# Reading the interface between a minibinder and a putative adhesin

A tryptophan, with its broad aromatic ring, marked the site that concerns us on this putative adhesin from Enterobacteriaceae. Nearby lay a helical surface and a long strand, against which a 69-residue minibinder paired a strand of its own.

The target sequence: MKTGTCASENAYRAEVPLYTSMLTQAMDYDRILAGSRSHQTGVNGENNSVRLSIQGGHLGHDNNGGIARGATPESSGSYGFVRLEGDLLRTEVAGMSLTTGVYGAAGHSSVDVKDDDGSRAGTVRDDAGSLGGYLNLTHTSSGLWADIVAQGTRHSMKASSDNNDFRARGWGWLGSLETGLPFSITDNLMLEPTTALYLAGTFPG

The starting binder: MIEIDFDFDFPPDPGYVEREAEAAEAFKEGKGEIPFLEPEISGRITIFDENGNPVLEIRIRIRYRWVLQ

Modelled complex:
């Protein structure tokens, strides 16, 4: 004899990986967008006040690398965005170059999510619009730089599975500090170690 | 220019999965926020043509995530 518990549990099991993946997908997108900012404006001595960027790539997680069981669900997909940024202030004081500006972006991502047994749980699609601001400080003689970003993103997400479709909307926020030091090894080769700290989160609405 | 990114994520803290599931449920219900902290170590390798234009960029990133609340 079939009970409603069995049907509810099957629907719940299918939905849980999709809900979990939504937050991770939004966070990954926000970080990739903020981290895509170019730090080498004026490489050939030119400073561009307005910059347009188009970027796309792979997005996903492989839980085989996790240490603990029950890590983020396995997923695979792609993203793309168009980003337009512009400098508002550029000045130089005491051998330091200070640049501030703002950017806007619009993008999309789509990720296929899997259950624990490798079967398909569904697909999460995200349409995103973003605004951000940046501050860059560069020591002109050494090239050592620091970059601070604050970003907000509106996410409109749709999850689709075999049995369910549902939607969620929300905001992502992100702040970051990144620093790096370029080394020109040859005229044609540069190595640039960097480190960064991101603080990010999401909230519904 | 050709850009190649390699991203490596370290596992979350011990309570990450439970907090992530709670955040996803709250997000579906129109509630809540769980902030994340992600330190990163990274390196970039850029190859330039004879005119000083970048033609290839390879970036390697290593990240660790903490759920804050």

Every structure and binding effect here was computed, and none was measured at the bench. Each variant was compared with the baseline, the best design up to that point. Residues belong to the binder unless I assign them to the target.

## Phenylalanine in place of Lys31, tyrosine in place of Gly32, asparagine in place of Arg44

Loop residues Lys31 and Gly32 grazed the target near Pro204, while Arg44, on the pairing strand, formed a salt bridge with target Glu192. Together, the substitutions were predicted to be harmless, and the baseline stayed. In a shifted pose, Phe31 reached target Met157 and Tyr32 met target Leu23, but the salt bridge and Glu20's hydrogen bonds disappeared. Gains and losses may have cancelled.

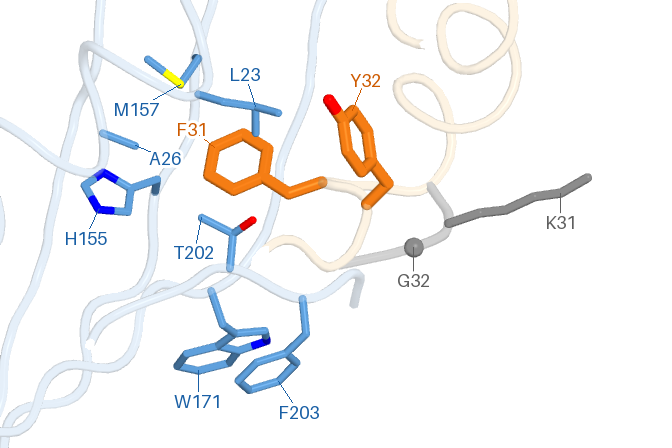
Phe31 and Tyr32 (orange) near target Leu23, Met157 and Thr202 (blue), with the old binder's residues (gray) laid onto the new pose. Only one of the repeated predictions is pictured each time, with dashes for its possible hydrogen bonds; the description keeps to bonds found in a majority of the models.

## Leucine in place of Glu3, valine in place of Glu38, leucine in place of Phe48

Glu3, on the first strand, brushed target Gln55. Glu38 and Phe48 made backbone hydrogen bonds to target Tyr198 and Asn188. This variant ranked about level and was set aside. Both backbone pairings survived, which probably explains the tolerance.

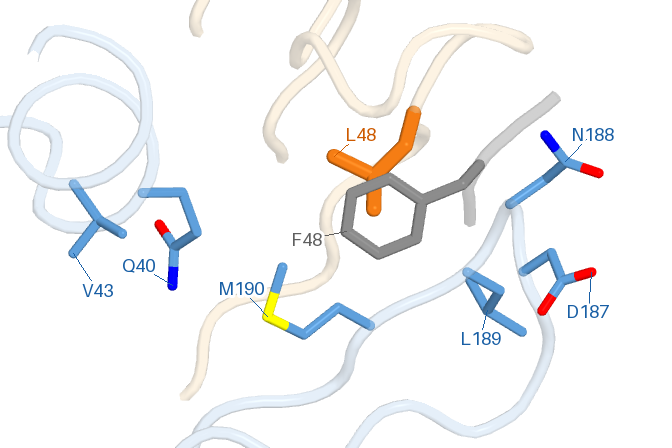
Leucine in place of Phe48, near target Asn188 and Met190.

## Proline in place of Glu38, alanine in place of Gly52

Glu38 paired with target Tyr198, and loop residue Gly52 skimmed target Val43 and Asn44. Predicted binding was far weaker, with no reliable pose. I suspect the proline, which lacks the amide hydrogen used in strand pairing, although it was not tested alone.

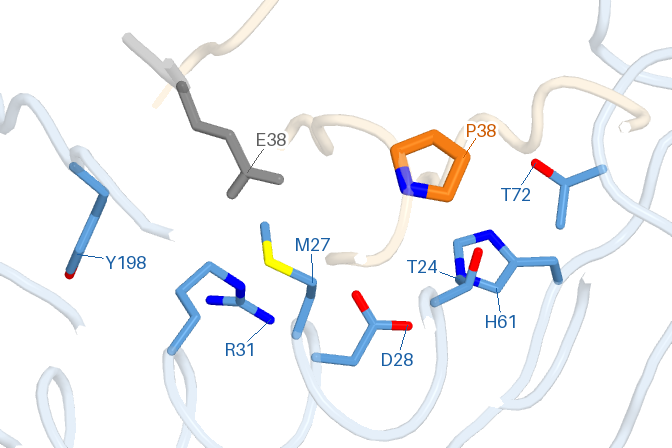
Proline in place of Glu38, laid onto the earlier pose near target Arg31 and Tyr198.

## Glutamine in place of Ile41

Ile41, on the pairing strand, hardly met target Thr194 and Thr195. By the model, this variant was far less likely to bind, and it could not be placed with confidence. Those faint contacts do not explain the drop.

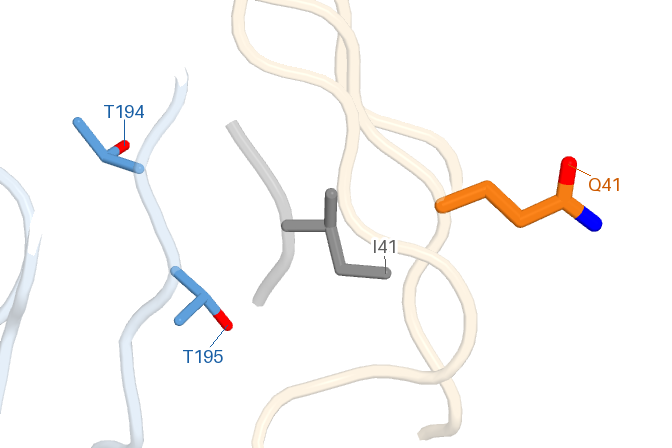
Glutamine in place of Ile41, laid onto the earlier pose beside target Thr194 and Thr195.

## Isoleucine in place of Pro35

Pro35 rested on target Trp173, near the start of the pairing strand. The substitution was predicted to be helpful and entered the baseline. Ile35 kept that contact, while its neighbour Ile34 gained packing against target Leu23 and a backbone hydrogen bond to target Thr202. Removing proline apparently let the pairing extend.

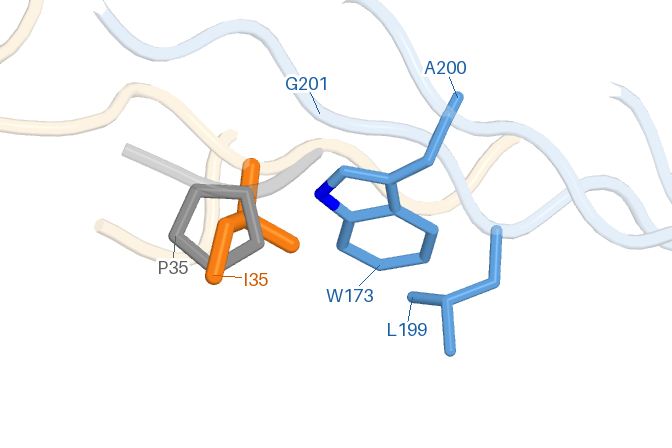
Isoleucine in place of Pro35, beside target Trp173.

## Leucine in place of Glu20, methionine in place of Pro39, lysine in place of Ile41

From the helix, Glu20 hydrogen-bonded to target Thr24 and Thr72. On the strand, Pro39 lay against target Leu197, and Ile41 grazed target Thr194 and Thr195. Predicted binding was far stronger, and all three substitutions were carried forward.

Leu20 nestled against target Thr20, Leu23 and Thr24, while Met39 and Lys41 touched what their predecessors had. Better nonpolar packing and another proline gone from the strand are both plausible reasons, but we cannot separate them. Notice that position 41 accepted lysine here, so polarity alone seems a poor explanation for the glutamine result.

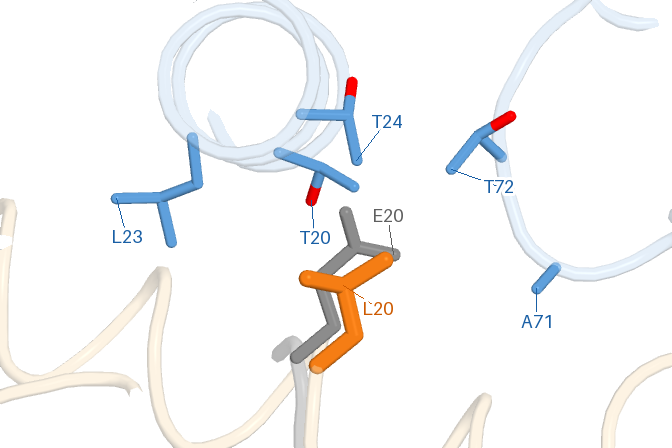
Leucine in place of Glu20, near target Thr20, Leu23 and Thr24.

## Tryptophan in place of Glu38

By now, Glu38 had a salt bridge to target Arg31 as well as its pairing with target Tyr198. Tryptophan was predicted to be tolerated, leaving the baseline unchanged. It kept the pairing and spread across target Met27, Arg31, Tyr198 and Ala200, perhaps just repaying the lost salt bridge.

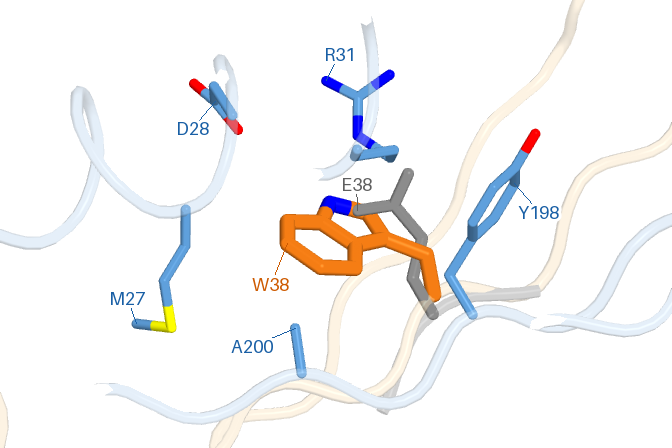
Tryptophan in place of Glu38, among target Met27, Arg31, Tyr198 and Ala200.

## Glutamate in place of Lys31

Lys31 only brushed target Pro204 from its loop. Reversing the charge left predicted binding about the same, and the baseline stood. Glu31 was equally peripheral, suggesting that charge mattered little there.

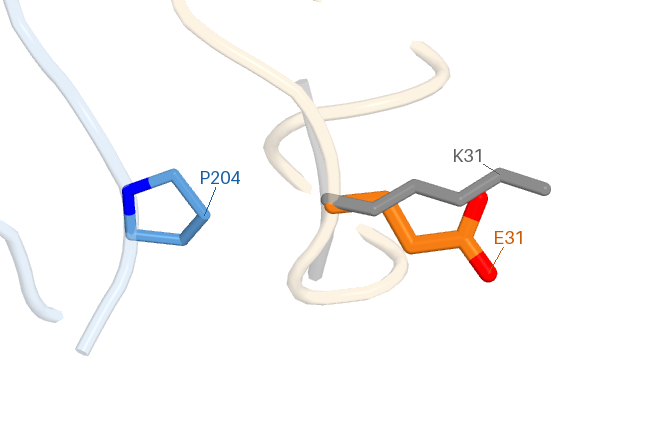
Glutamate in place of Lys31, near target Pro204.

## Arginine in place of Lys28, histidine in place of Gly43

Helix residue Lys28 formed a salt bridge with target Glu15 and leaned on target Tyr19. Gly43, on the strand, scarcely reached target Glu192 and Pro193. The pair ranked higher and became the baseline. Arg28 kept the tyrosine contact without the salt bridge, and His43 settled against target Pro193. Filling the space beside glycine with a residue better suited to strands may have helped, though neither substitution was isolated.

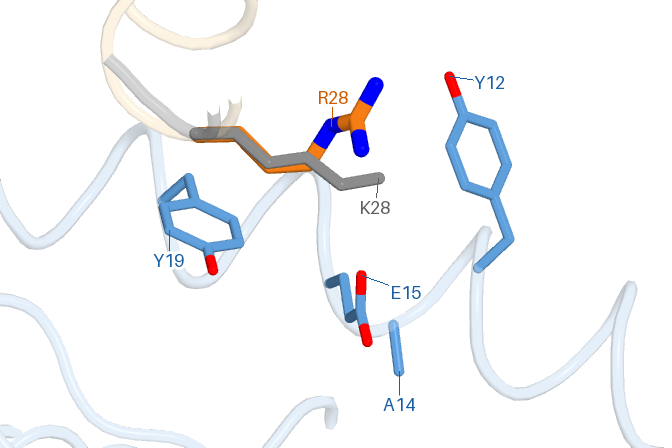
Arginine in place of Lys28, near target Glu15 and Tyr19.

## Tyrosine in place of Phe27, valine in place of Ile34, leucine in place of His43

Phe27 reached from the helix into a nonpolar pocket that included target Tyr19, Met22, Leu23, Met157 and Phe203. Ile34 touched target Leu23 and Thr202, and His43 touched target Pro193. This combination was predicted to be harmful. Val34 kept its backbone bond and Leu43 still packed, but Tyr27 lost much of the pocket, possibly because its hydroxyl was costly to bury.

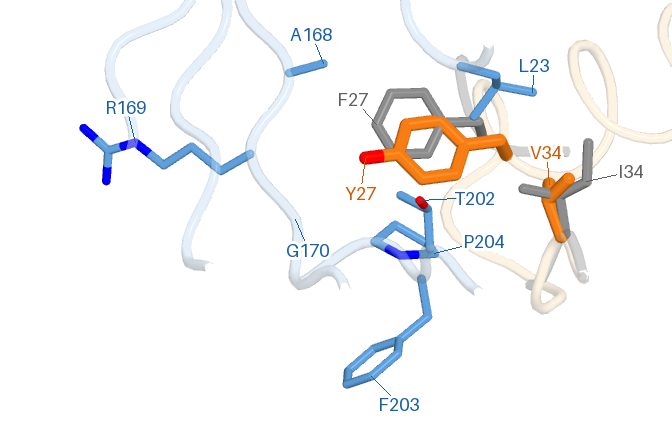
Tyrosine in place of Phe27 and valine in place of Ile34, near target Leu23, Thr202 and Phe203.

## Aspartate in place of Pro11

Pro11 sat in a loop at the fringe of target Ile67, Ala68 and Arg69. The substitution was predicted to be harmless but was not kept. Asp11 merely grazed the arginine, so little seemed to be at stake.

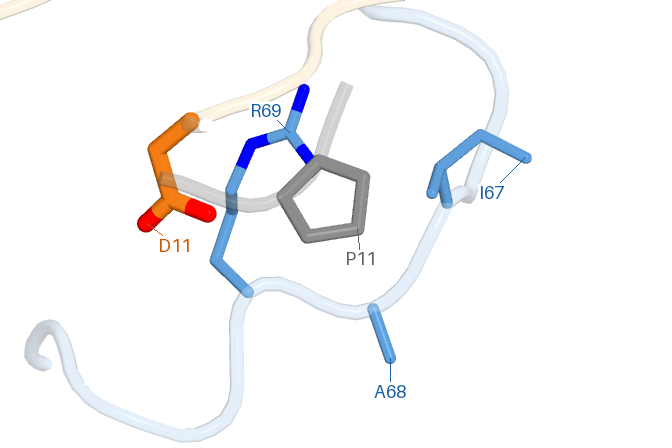
Aspartate in place of Pro11, near target Ile67, Ala68 and Arg69.

## Glutamate in place of Arg65

On the third strand, Arg65 touched target Met27 and formed a salt bridge with target Asp28, despite the positive target Arg31 nearby. Predicted binding was weaker. Glu65 lost the packing and faced the aspartate with a like charge, probably turning attraction into repulsion.

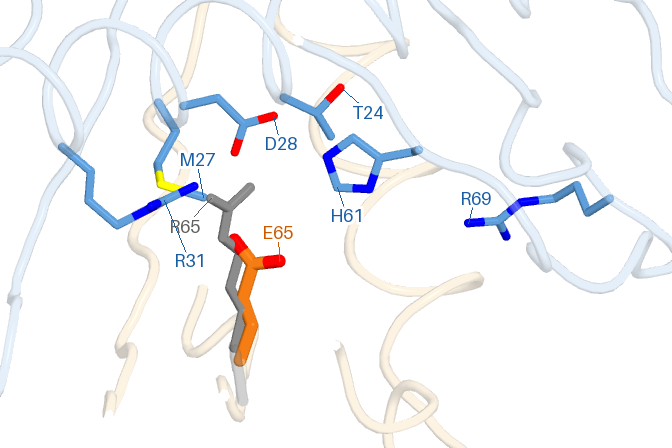
Glutamate in place of Arg65, near target Met27, Asp28 and Arg31.

## Tyrosine in place of Phe8, glutamate in place of Pro12, leucine in place of Gly32

Phe8, on the first strand, rested against target Ile67. In the loops, Pro12 skimmed target Arg69, and Gly32 skimmed target Phe203 and Pro204. The variant ranked far lower. Neither Tyr8 nor Glu12 held a lasting contact, Leu32 stayed marginal, and Phe27 lost target Tyr19 and Met157. Loosening two nonpolar patches may account for the fall, but no single substitution can take the blame.

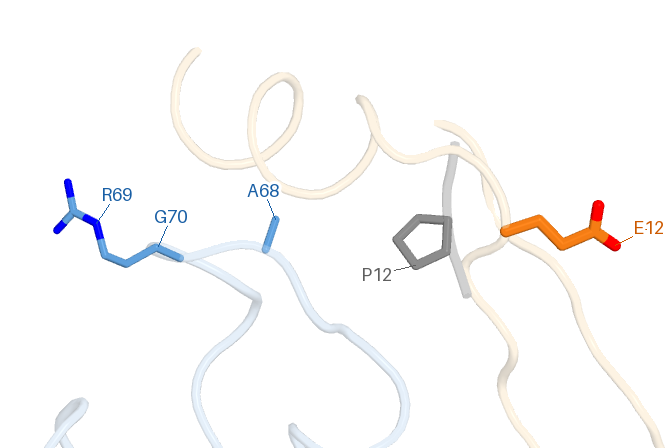
Glutamate in place of Pro12, near target Ala68, Arg69 and Gly70.

## Tyrosine in place of Phe27, aspartate in place of Glu33, phenylalanine in place of Arg59

Phe27 occupied its pocket, loop residue Glu33 hydrogen-bonded to target Trp173, and Arg59, on the third strand, had no regular target partner. The model judged this variant less likely to bind. The pose moved, with Asp33 pairing with target Asn44, Phe59 with target Tyr198, and Tyr27 holding nothing steadily. The new contacts apparently could not replace the pocket.

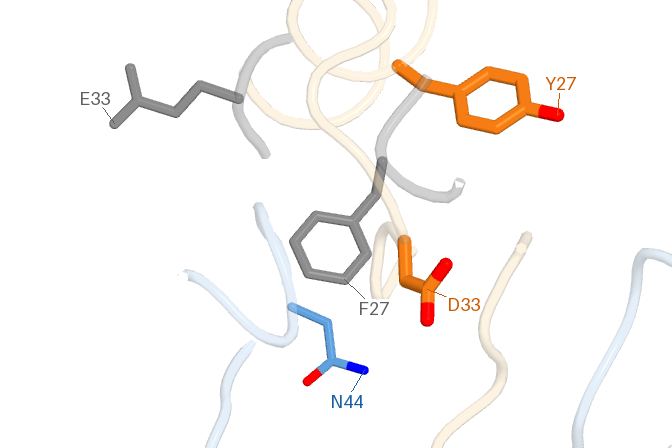
Tyrosine in place of Phe27 and aspartate in place of Glu33, with target Asn44 and the old binder laid onto the new pose.

## Valine in place of Asp9, tryptophan in place of Glu38, phenylalanine in place of Leu68

Glu38 bridged to target Arg31. On the first and third strands, Asp9 brushed target Ile67 and Ala68, and Leu68 brushed target Leu199. The set was predicted to be damaging. Trp38 packed as it had alone, Val9 and Phe68 found no stable partners, and Leu20 lost target Leu23 and Thr24. Since tryptophan alone was tolerated on an earlier baseline, suspicion falls on its companions or the combination.

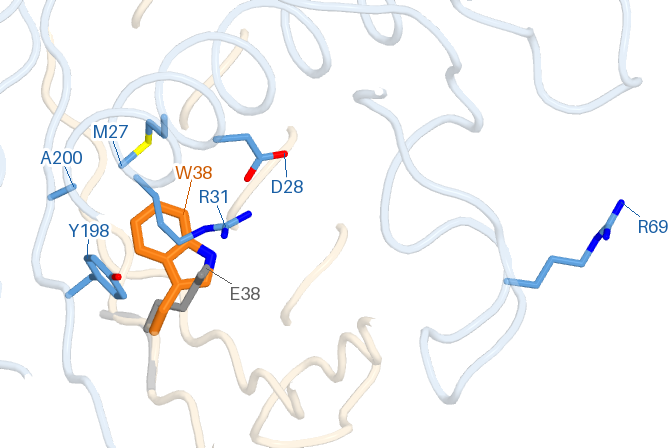
Tryptophan in place of Glu38, beside target Met27, Arg31 and Tyr198.

## Proline in place of Leu37

Leu37 lay against target Leu197, between two residues whose backbones bonded to the target. Predicted binding was far weaker, and no trustworthy pose emerged. Proline probably distorted the strand in the midst of its pairing.

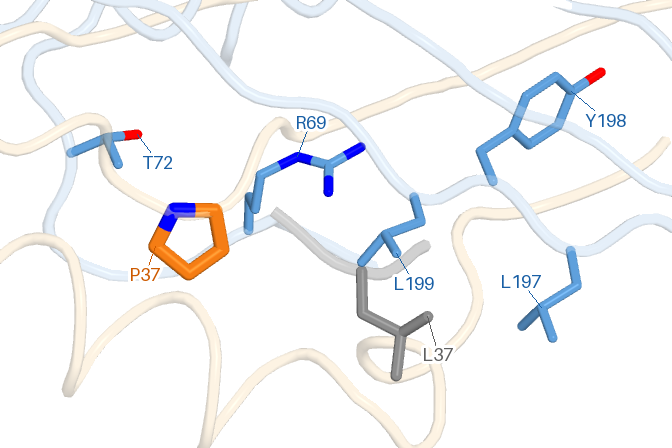
Proline in place of Leu37, laid onto the earlier pose near target Leu197, Tyr198 and Leu199.

## Proline in place of Ile35, isoleucine in place of Lys41, leucine in place of His43

Along the strand, Ile35 touched target Trp173, Lys41 grazed target Thr194 and Thr195, and His43 met target Pro193. This variant ranked lower. Leu43 still packed and Ile41 remained peripheral, but Pro35 hardly reached the tryptophan. That fits the earlier preference for isoleucine at 35, though the other substitutions may have contributed.

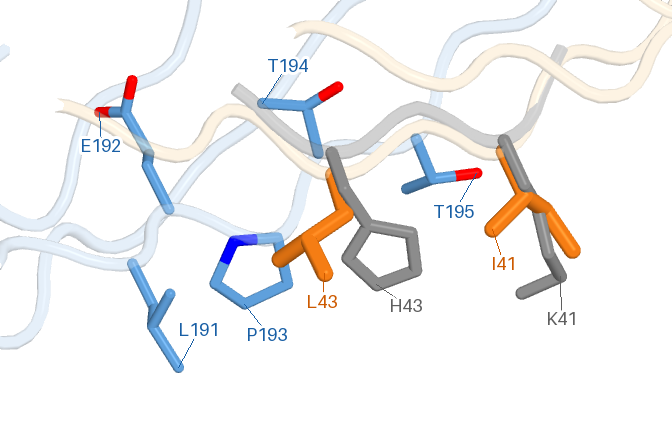
Leucine in place of His43 and isoleucine in place of Lys41, along target Glu192 to Thr195.

## The resulting design and what the predictions favored

The best design was the baseline formed when Arg28 and His43 joined Leu20, Ile35, Met39 and Lys41. It ranked far higher than the start, with a confidently predicted interface.

Its sequence: MIEIDFDFDFPPDPGYVERLAEAAEAFREGKGEIIFLEMEKSHRITIFDENGNPVLEIRIRIRYRWVLQ

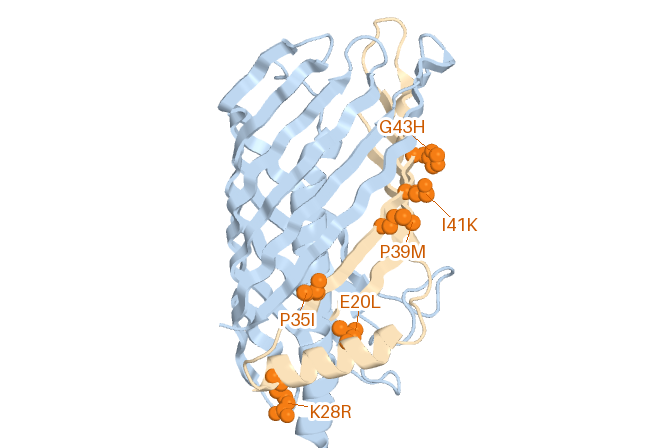
The final complex, with the target pale blue, the binder pale orange and side chains that differ from the start as orange spheres.

So what did this target want? The predictions favored a long binder strand, from Ile34 to Phe48, paired by its backbone with the target from Thr202 back to Asn188. Nonpolar side chains at 35 and 37 covered target Trp173 and Leu197, and histidine at 43 met target Pro193. Position 38 accepted several side chains as long as its backbone could pair.

On the helix, the favored designs carried leucine at 20 against target Leu23, arginine at 28 against target Tyr19, and phenylalanine at 27 in the nonpolar pocket. They also kept Phe8 on target Ile67 and a positive charge at 65 facing target Asp28.

The predictions argued against proline in the pairing strand, glutamate at 65 and, for unclear reasons, glutamine at 41. Tyrosine at 27 also looked unfavorable, although it was only ever tried alongside other substitutions.